Target, a bacterial polymerase nucleotidyl transferase domain-containing protein: MKHLNQQAIDQLVQTIVQEVDPETVILFGYHARGDARPDSDVDVMVIEQEPFSAQRSRRAEFSRLSAALREFPSALDILLYSCEEFDYWKDSPNHVVGRAQREGKVLHVRH

Starting binder, a nanobody of 121 residues: QVQLVESGGGLVQAGGSLRLSCAASGYTDSIDAYGWFRQAPGKEREGVAAMMTFNGMTLYADSVKGRFTISRDKGKNTVYLQMDSLKPEDTATYYCAADSSPQPWDDIEHWGQGTQVTVSS

Predicted structure:
Amino acid sequence: MKHLNQQAIDQLVQTIVQEVDPETVILFGYHARGDARPDSDVDVMVIEQEPFSAQRSRRAEFSRLSAALREFPSALDILLYSCEEFDYWKDSPNHVVGRAQREGKVLHVRH
Amino acid sequence: QVQLVESGGGLVQAGGSLRLSCAASGYTDSIDAYGWFRQAPGKEREGVAAMMTFNGMTLYADSVKGRFTISRDKGKNTVYLQMDSLKPEDTATYYCAADSSPQPWDDIEHWGQGTQVTVSS
Repeated sequence: MKHLNQQAIDQLVQTIVQEVDPETVILFGYHARGDARPDSDVDVMVIEQEPFSAQRSRRAEFSRLSAALREFPSALDILLYSCEEFDYWKDSPNHVVGRAQREGKVLHVRH
Repeated sequence: QVQLVESGGGLVQAGGSLRLSCAASGYTDSIDAYGWFRQAPGKEREGVAAMMTFNGMTLYADSVKGRFTISRDKGKNTVYLQMDSLKPEDTATYYCAADSSPQPWDDIEHWGQGTQVTVSS
């Protein structure tokens, strides 16, 4: 794997912000803990203000982000949550949102 | 791990009703969504109904709207599919699914073994 450096992280965040204008972007998993191997996935949680629904498709949003990030040099694992969903799960010991809350590094917060 | 066991399938006349059950066990605290899928012979598996855990919001395929209802009994860890006004076209193997990711359908982590529904004319 190419190493994950601050320039790559900055470009990742810039692309996400341009595409979906999120409330928060969190790096989590091995790269957030500092125990990543060269082939570790880059785990990113993107938290958006507006809820997902029949009228606002999570799948469509994920597809758009994935396309915009197809040239990122490492394997990406992108998880999309609304603020409501994040708030619901943030204190869960076993849910991925709870893990991201405890061990994640905040990469971006909307003004 | 999460295990899903479906029951309640069978043979029913067109216009009839059937209720499928899916018993979930294991680490269910982290499940974002439950859903029902179906697969008829020679066709791809398709989503039928889904329910979000955090707010109970439901989604249905257009072909079943108004006829099928997904519901959940949290106390029993059981998800149901009430199927009314059944048509021969509803004949399929029905699968319960659980997903601990918000990515719809692409990375479903947990599947039941399926239960057969046959609707005769």

Residues are numbered sequentially along each chain, not by an antibody scheme. The site spans helices, strands and loops of the target and meets all three of the binder's variable loops. CDR1 lies against target Tyr81, Trp89, Asn94 and His95. CDR2 covers the helical target residues Glu84, Glu85, Tyr88 and Trp89 and reaches Ser53 and Ala54. CDR3 meets target Arg58, Arg59 and Phe62 on a helix, and Leu80 and Tyr81 on a strand.

All structures here are computed, so every effect on binding is a prediction, not a measurement. Each step mutates the parent sequence, the best binder so far, and only steps that improve on it are carried forward.

## Step 1: Phe54 and Ser101

The mutation p.Phe54Leu removes a CDR2 ring resting against target Glu84, Glu85 and Tyr88, while p.Ser101Thr alters a CDR3 residue grazing target Leu79. Afterwards, the binder is predicted to hold the target more loosely than the parent sequence does. It cannot be placed reliably, and neither mutation can be blamed alone.

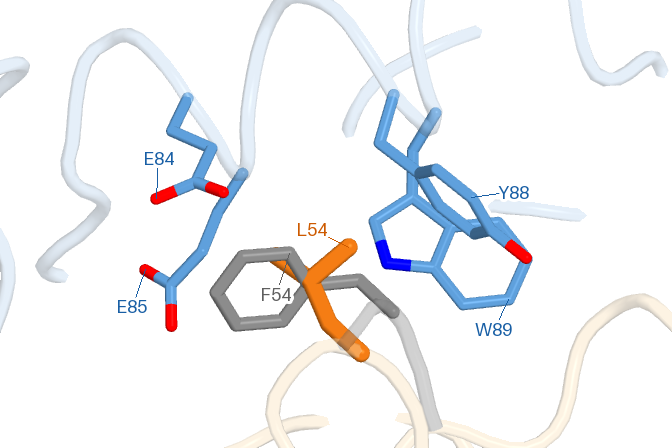
The p.Phe54Leu site, with the old side chain gray, the new one orange, and target Glu84, Glu85, Tyr88 and Trp89 blue. The close-ups each come from a single predicted structure, whose polar contacts are dashed; the text follows the consensus of the predictions, so the two can differ.

## Step 2: Asp32 and Pro102

In CDR1, p.Asp32Tyr replaces a hydrogen-bond partner of target Tyr81, Trp89 and His95. In CDR3, p.Pro102Gln replaces a proline that contacts target Arg58, Leu80 and Tyr81 and hydrogen-bonds to Arg58 through its backbone. The pair makes modelled binding worse. No dependable pose emerges, though either larger side chain might crowd its site.

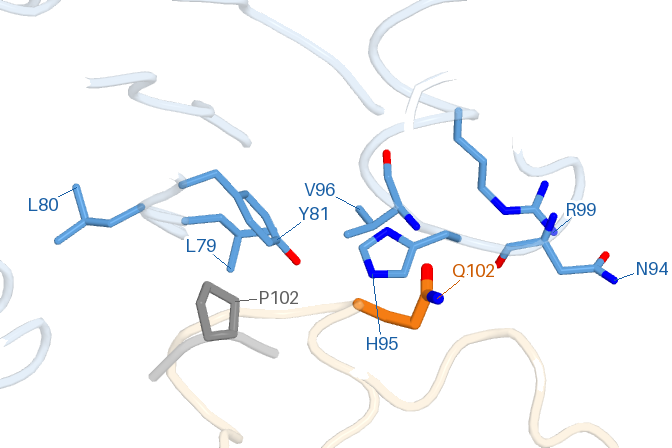
Binder p.Pro102Gln overlaid on the parent pose, near target Leu79, Leu80 and Tyr81.

## Step 3: Ile31 and Asp106

Here p.Ile31Met changes a CDR1 residue brushing target Trp89, and p.Asp106Gln removes the CDR3 charge that forms a salt bridge with target Arg59. Predicted affinity shows no real departure from the parent sequence. The bridge may be dispensable, but the variant's position is too uncertain to tell.

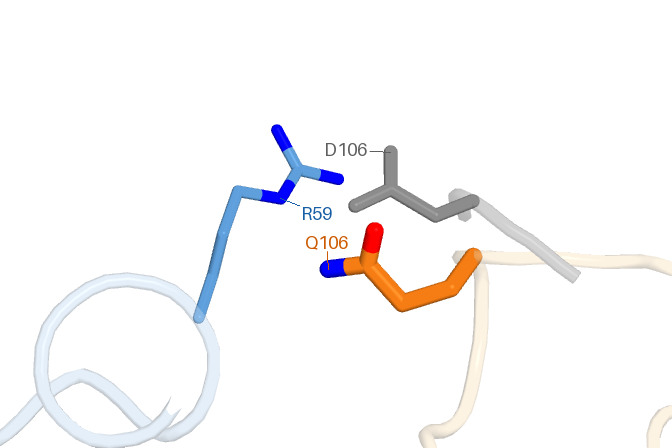
Binder p.Asp106Gln beside target Arg59.

## Step 4: Phe54

The single mutation p.Phe54Tyr adds a hydroxyl to the ring lying against target Glu84, Glu85 and Tyr88. It counts as a loss for predicted binding. With no trustworthy pose, the contacts cannot explain why.

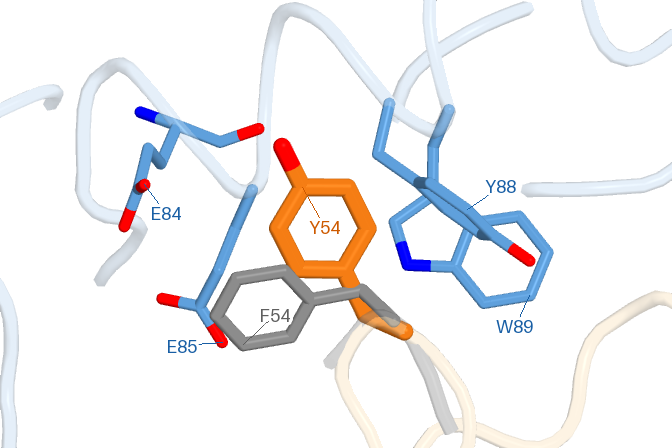
Binder p.Phe54Tyr overlaid on the parent pose, near target Glu84, Glu85 and Tyr88.

## Step 5: Phe54

With p.Phe54Gly, the side chain facing that same target helix disappears. Compared with the parent sequence, the variant is expected to bind more weakly. Its placement is unresolved, but glycine presumably leaves bare the surface that the ring covered.

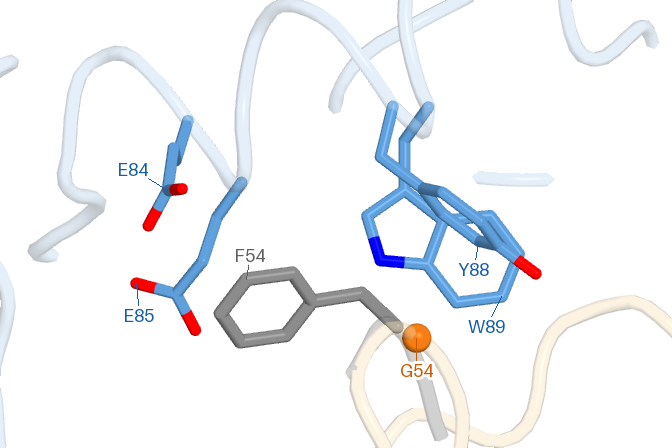
Binder p.Phe54Gly overlaid on the parent pose, near target Glu84, Glu85 and Tyr88.

## Step 6: Phe54

Next, p.Phe54Pro exchanges the aromatic contact with target Glu84, Glu85 and Tyr88 for a small ring tied to the backbone. The modelled binder holds on more loosely than the parent sequence. No clear pose results; proline probably lacks the reach and may also bend CDR2.

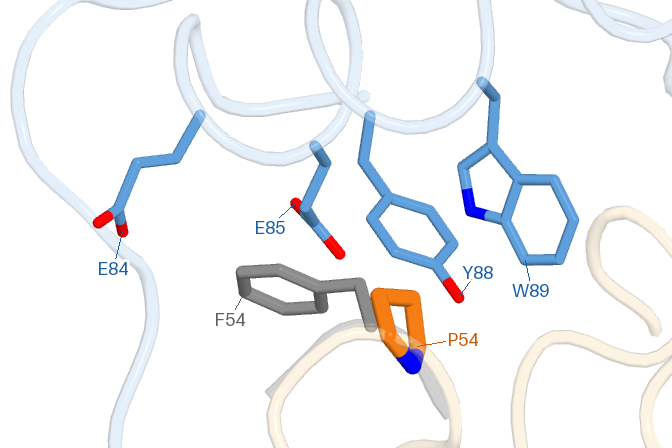
Binder p.Phe54Pro overlaid on the parent pose, near target Glu84, Glu85 and Tyr88.

## Step 7: Phe54 and Asn55

This step pairs p.Phe54Gly, which takes the ring off the target helix, with p.Asn55Arg at a CDR2 neighbour lacking any stable target contact. Together they worsen predicted binding. The geometry is uncertain, but a positive charge near the target's glutamates apparently cannot make up for the ring.

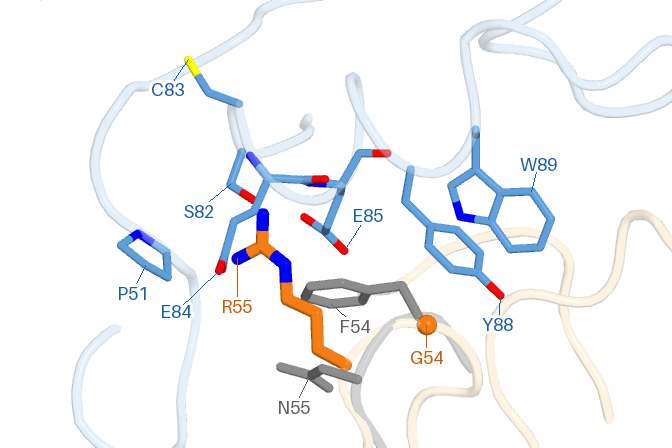
Binder p.Phe54Gly and p.Asn55Arg overlaid on the parent pose, near target Glu84, Glu85 and Tyr88.

## Step 8: Asp29 and Pro102

The mutation p.Asp29Ser shortens a CDR1 residue skimming target Trp89 and Asn94, and p.Pro102Ser replaces the proline seated against target Arg58, Leu80 and Tyr81. Computed affinity declines from that of the parent sequence. A floppier CDR3 is one possible cause, but the pose is unreliable and the two effects cannot be separated.

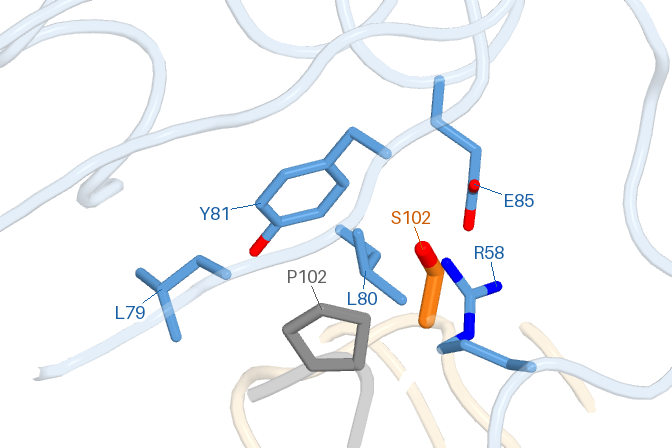
Binder p.Pro102Ser overlaid on the parent pose, near target Arg58, Leu80 and Tyr81.

## Step 9: Thr53

In CDR2, p.Thr53Val swaps a hydroxyl for a methyl group on the residue touching target Trp89. This is a large win for predicted binding, and the variant becomes the parent sequence.

Val53 still meets Trp89, and its similarly shaped but wholly nonpolar side chain probably suits the indole ring better, with no hydroxyl to strip of water. Elsewhere, binder Asp29 gains hydrogen bonds to target Ser92, while binder Ser30 and Leu59 release target His95 and Ala54, respectively.

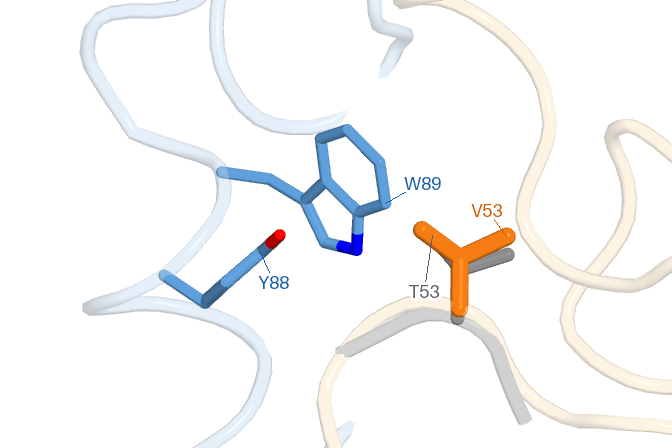
Binder p.Thr53Val beside target Tyr88 and Trp89.

## Step 10: Tyr27

The mutation p.Tyr27Trp enlarges a CDR1 aromatic residue that leans on target Asn94. Variant and parent sequence are predicted to bind about equally. Trp27 keeps the same contact, suggesting that the extra ring finds little more to cover.

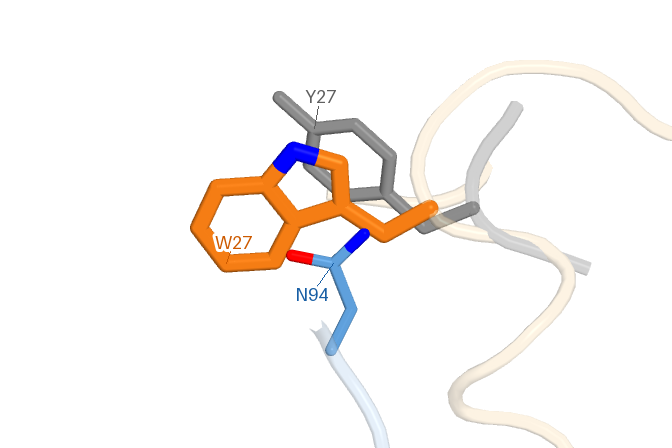
Binder p.Tyr27Trp beside target Asn94.

## Step 11: Phe54 and Gln103

Here p.Phe54Pro again removes the aromatic contact with target Glu84, Glu85 and Tyr88, joined by p.Gln103Leu at a CDR3 residue just reaching target Arg58. The binder's predicted hold is far looser than that of the parent sequence. No pose is credible; the result agrees with step 6, although Leu103 may contribute.

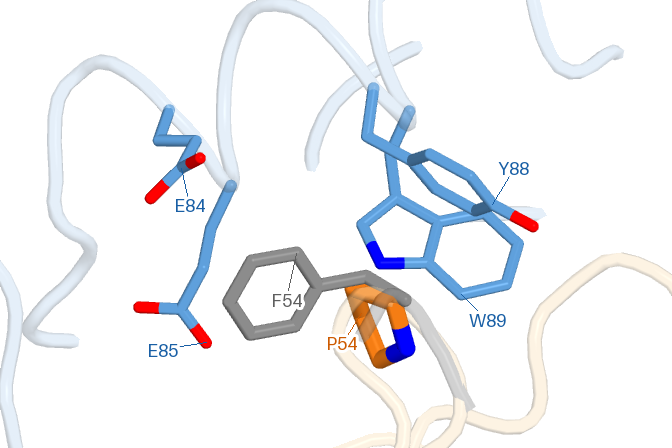
Binder p.Phe54Pro overlaid on the parent pose, near target Glu85, Tyr88 and Trp89.

## Step 12: Ser30 and Val53

In CDR1, p.Ser30Gly removes a side chain touching target Asn94, while p.Val53Leu lengthens the one against target Trp89. The pair makes modelled binding far worse. The complex is poorly defined, so leucine overfilling the space and glycine loosening CDR1 both remain possible.

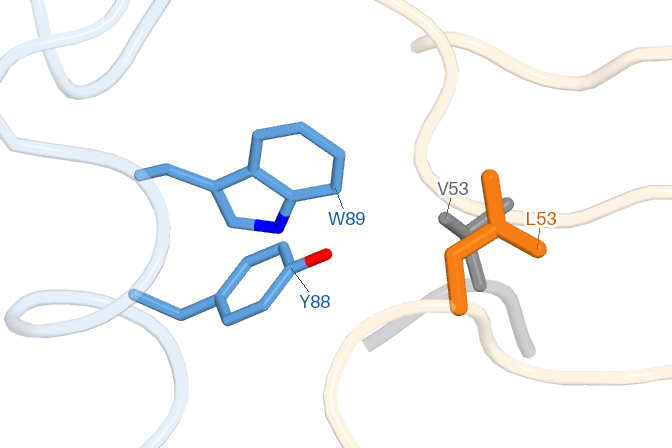
Binder p.Val53Leu beside target Tyr88 and Trp89.

## Step 13: Ser30 and Pro102

The mutation p.Ser30Ala trims the residue beside target Asn94, and p.Pro102His replaces the proline contacting target Arg58 and Tyr81. Predicted affinity stays near that of the parent sequence. Ala30 retains its contact, so the serine hydroxyl seems unnecessary. His102 keeps Tyr81 but loses both the packing and the backbone hydrogen bond with Arg58, at no evident net cost.

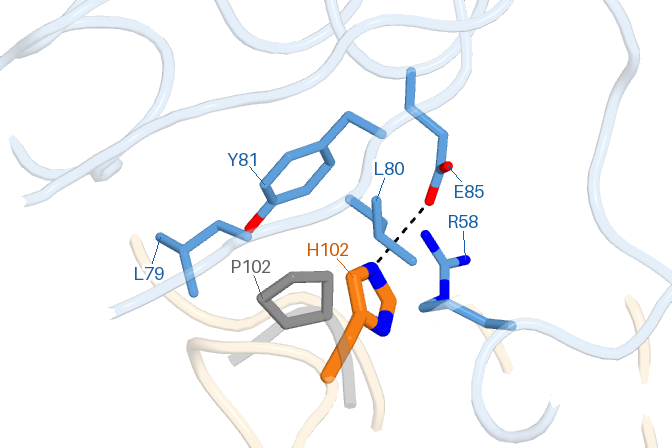
Binder p.Pro102His beside target Arg58, Leu80 and Tyr81.

## Step 14: Phe54 and Pro104

This step combines p.Phe54Tyr, against target Glu84, Glu85 and Tyr88, with p.Pro104Trp at a CDR3 residue grazing target Arg59. The pair is a win for predicted binding, and both mutations enter the parent sequence.

Tyr54 keeps the ring's contacts, whereas Trp104 finds no lasting partner. Binder Gln103 now touches target Leu79 and hydrogen-bonds to the backbone of target Ile78 and Leu80, while binder Asp106 loses its salt bridge to Arg59. Replacing proline may let CDR3 settle against the strand. Tyr54 alone is unfavorable in step 4, but that background differs, so neither mutation earns sole credit.

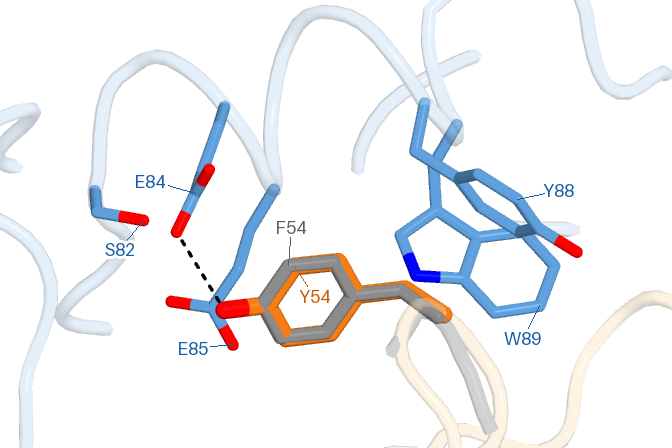
Binder p.Phe54Tyr beside target Glu84, Glu85 and Tyr88.

## Step 15: Ser101 and Gln103

With p.Ser101Arg, a residue skimming target Leu79 and Tyr81 becomes long and charged; p.Gln103Gly removes the side chain engaging target Phe62, Leu79 and the strand backbone. The variant is expected to bind about as well as the parent sequence. Binder Arg101 and Asp106 form salt bridges with target Asp77 and Arg59, respectively. These may offset the losses: Gly103 has no stable partner, binder Trp105 leaves target Arg58 and Arg59, and binder Asp32 loses its packing against target His95.

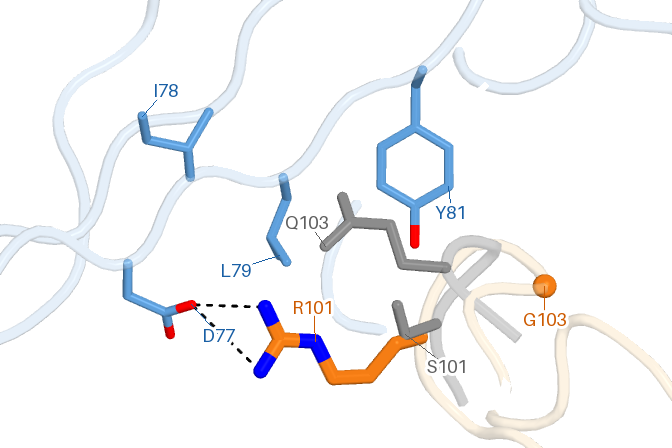
Binder p.Ser101Arg and p.Gln103Gly near target Asp77, Ile78 and Leu79, with the old binder laid onto the new pose.

## Step 16: Asp32 and Gln103

The mutation p.Asp32Asn neutralizes the hydrogen-bond partner of target Tyr81, Trp89 and His95, and p.Gln103Phe replaces the amide bonded to target Ile78 and Leu80. Afterwards, the modelled binder holds far more loosely than the parent sequence. Its placement is doubtful, but both polar networks may suffer, since asparagine has one fewer accepting oxygen and a phenyl ring cannot reproduce glutamine's bonds.

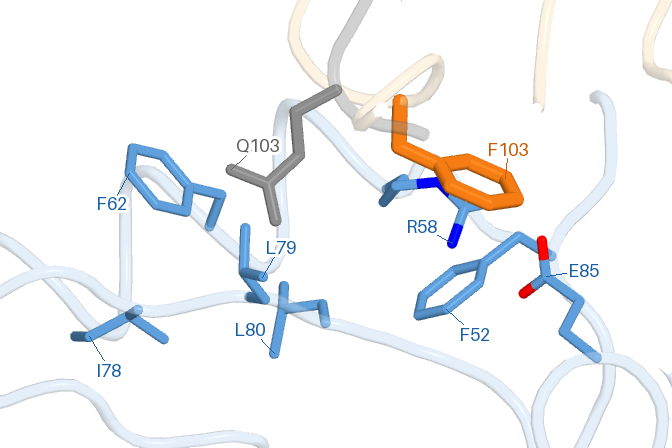
Binder p.Gln103Phe overlaid on the parent pose, near target Phe62, Ile78 and Leu80.

## Step 17: Tyr54 and Ser100

Here p.Tyr54Arg replaces the ring against target Glu84, Glu85 and Tyr88, and p.Ser100Phe enlarges a CDR3 residue brushing target Tyr81 and Val96. Together they make predicted binding far worse. No convincing pose emerges. The acidic helix may need a flat ring more than an opposite charge, or Phe100 may clash.

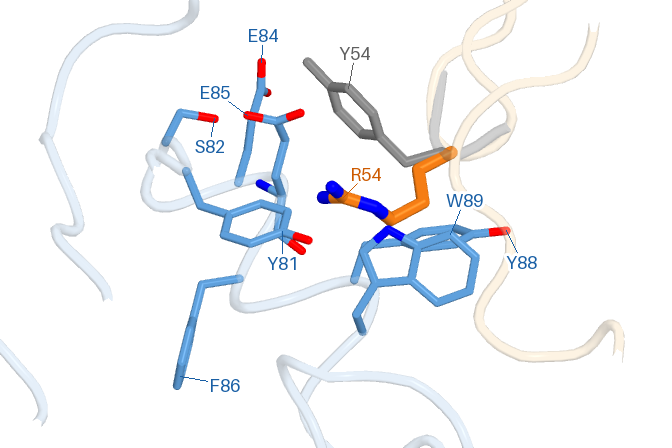
Binder p.Tyr54Arg overlaid on the parent pose, near target Glu84, Glu85 and Tyr88.

## Step 18: Asp32

The mutation p.Asp32Glu adds one methylene to the acid bonded to target Tyr81, Trp89 and His95. Computed affinity declines from that of the parent sequence. Glu32 still hydrogen-bonds to Tyr81 and His95 but only rests against Trp89. Binder Tyr27 loses target Asn94 and binder Asp29 loses target Ser92, although binder Ser30, Met57 and Leu59 gain contacts. The longer side chain probably displaces CDR1.

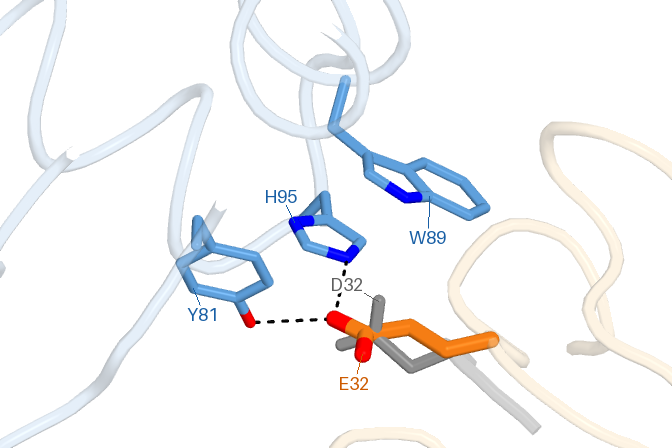
Binder p.Asp32Glu beside target Tyr81, Trp89 and His95.

## Step 19: Met57 and Trp105

In CDR2, p.Met57Arg changes a residue with no consistent target contact; in CDR3, p.Trp105Gly removes an indole lying across target Arg58, Arg59 and Phe62. The pair is a win for predicted binding, and both mutations are kept.

Arg57 reaches target Ser53, while Gly105 only grazes Arg59. Binder Trp104 gains a backbone hydrogen bond to Arg59, and binder Pro102 meets target Leu79. Binder Gln103 gains Arg58 but gives up target Leu79 and Leu80, and binder Asp32 loses its bond to target Trp89. Glycine may let CDR3 reseat itself, although Arg57 could equally supply the gain.

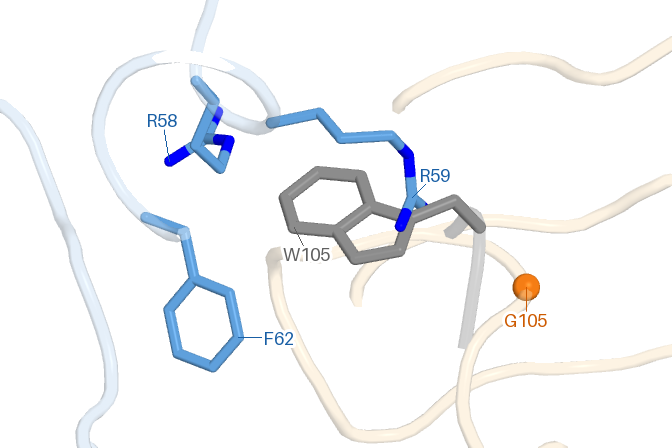
Binder p.Trp105Gly beside target Arg58, Arg59 and Phe62.

## The resulting design

The best design carries p.Thr53Val, p.Phe54Tyr, p.Met57Arg, p.Pro104Trp and p.Trp105Gly. It is predicted to bind far better than the starting nanobody, with a confidently modelled interface.

Its sequence: QVQLVESGGGLVQAGGSLRLSCAASGYTDSIDAYGWFRQAPGKEREGVAAMMVYNGRTLYADSVKGRFTISRDKGKNTVYLQMDSLKPEDTATYYCAADSSPQWGDDIEHWGQGTQVTVSS

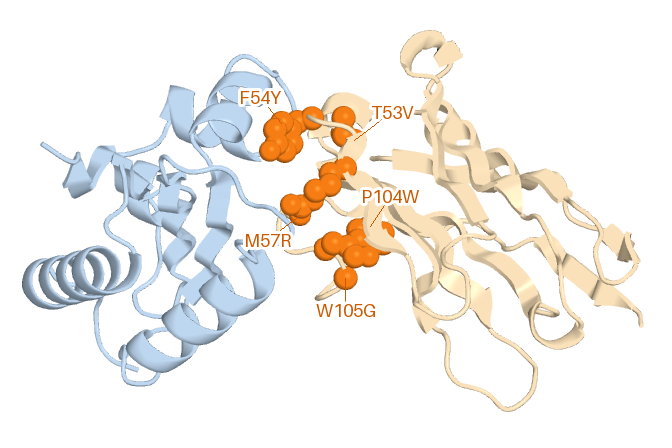
The final complex, with the target pale blue, the binder pale orange and side chains that differ from the start as orange spheres.

## What the target wants

In CDR2, the predictions favor a compact nonpolar residue at binder position 53, against target Trp89; valine here is the only gain traced to a single mutation. Position 54 suits an aromatic ring across target Glu84, Glu85 and Tyr88, though tyrosine is not shown to surpass phenylalanine.

In CDR1, they favor a short acid at position 32 for target Tyr81 and His95, supported by binder Tyr27, Asp29 and Ser30 along the target loop bearing Ser92 and Asn94.

CDR3 appears more adaptable. Binder Pro102 sits against target Arg58, Leu79 and Tyr81, and polar Gln103 bonds to the backbone of target Ile78. Target Arg59 is held by the backbone of binder Trp104 and by Asp106, whose salt bridge is present again in the final model.

The predictions argue against glycine or proline at position 54 and against lengthening Asp32. Less certainly, because the mutations come in pairs, they also disfavor enlarging Val53, placing leucine or arginine at 54, neutralizing Asp32 and making position 103 hydrophobic.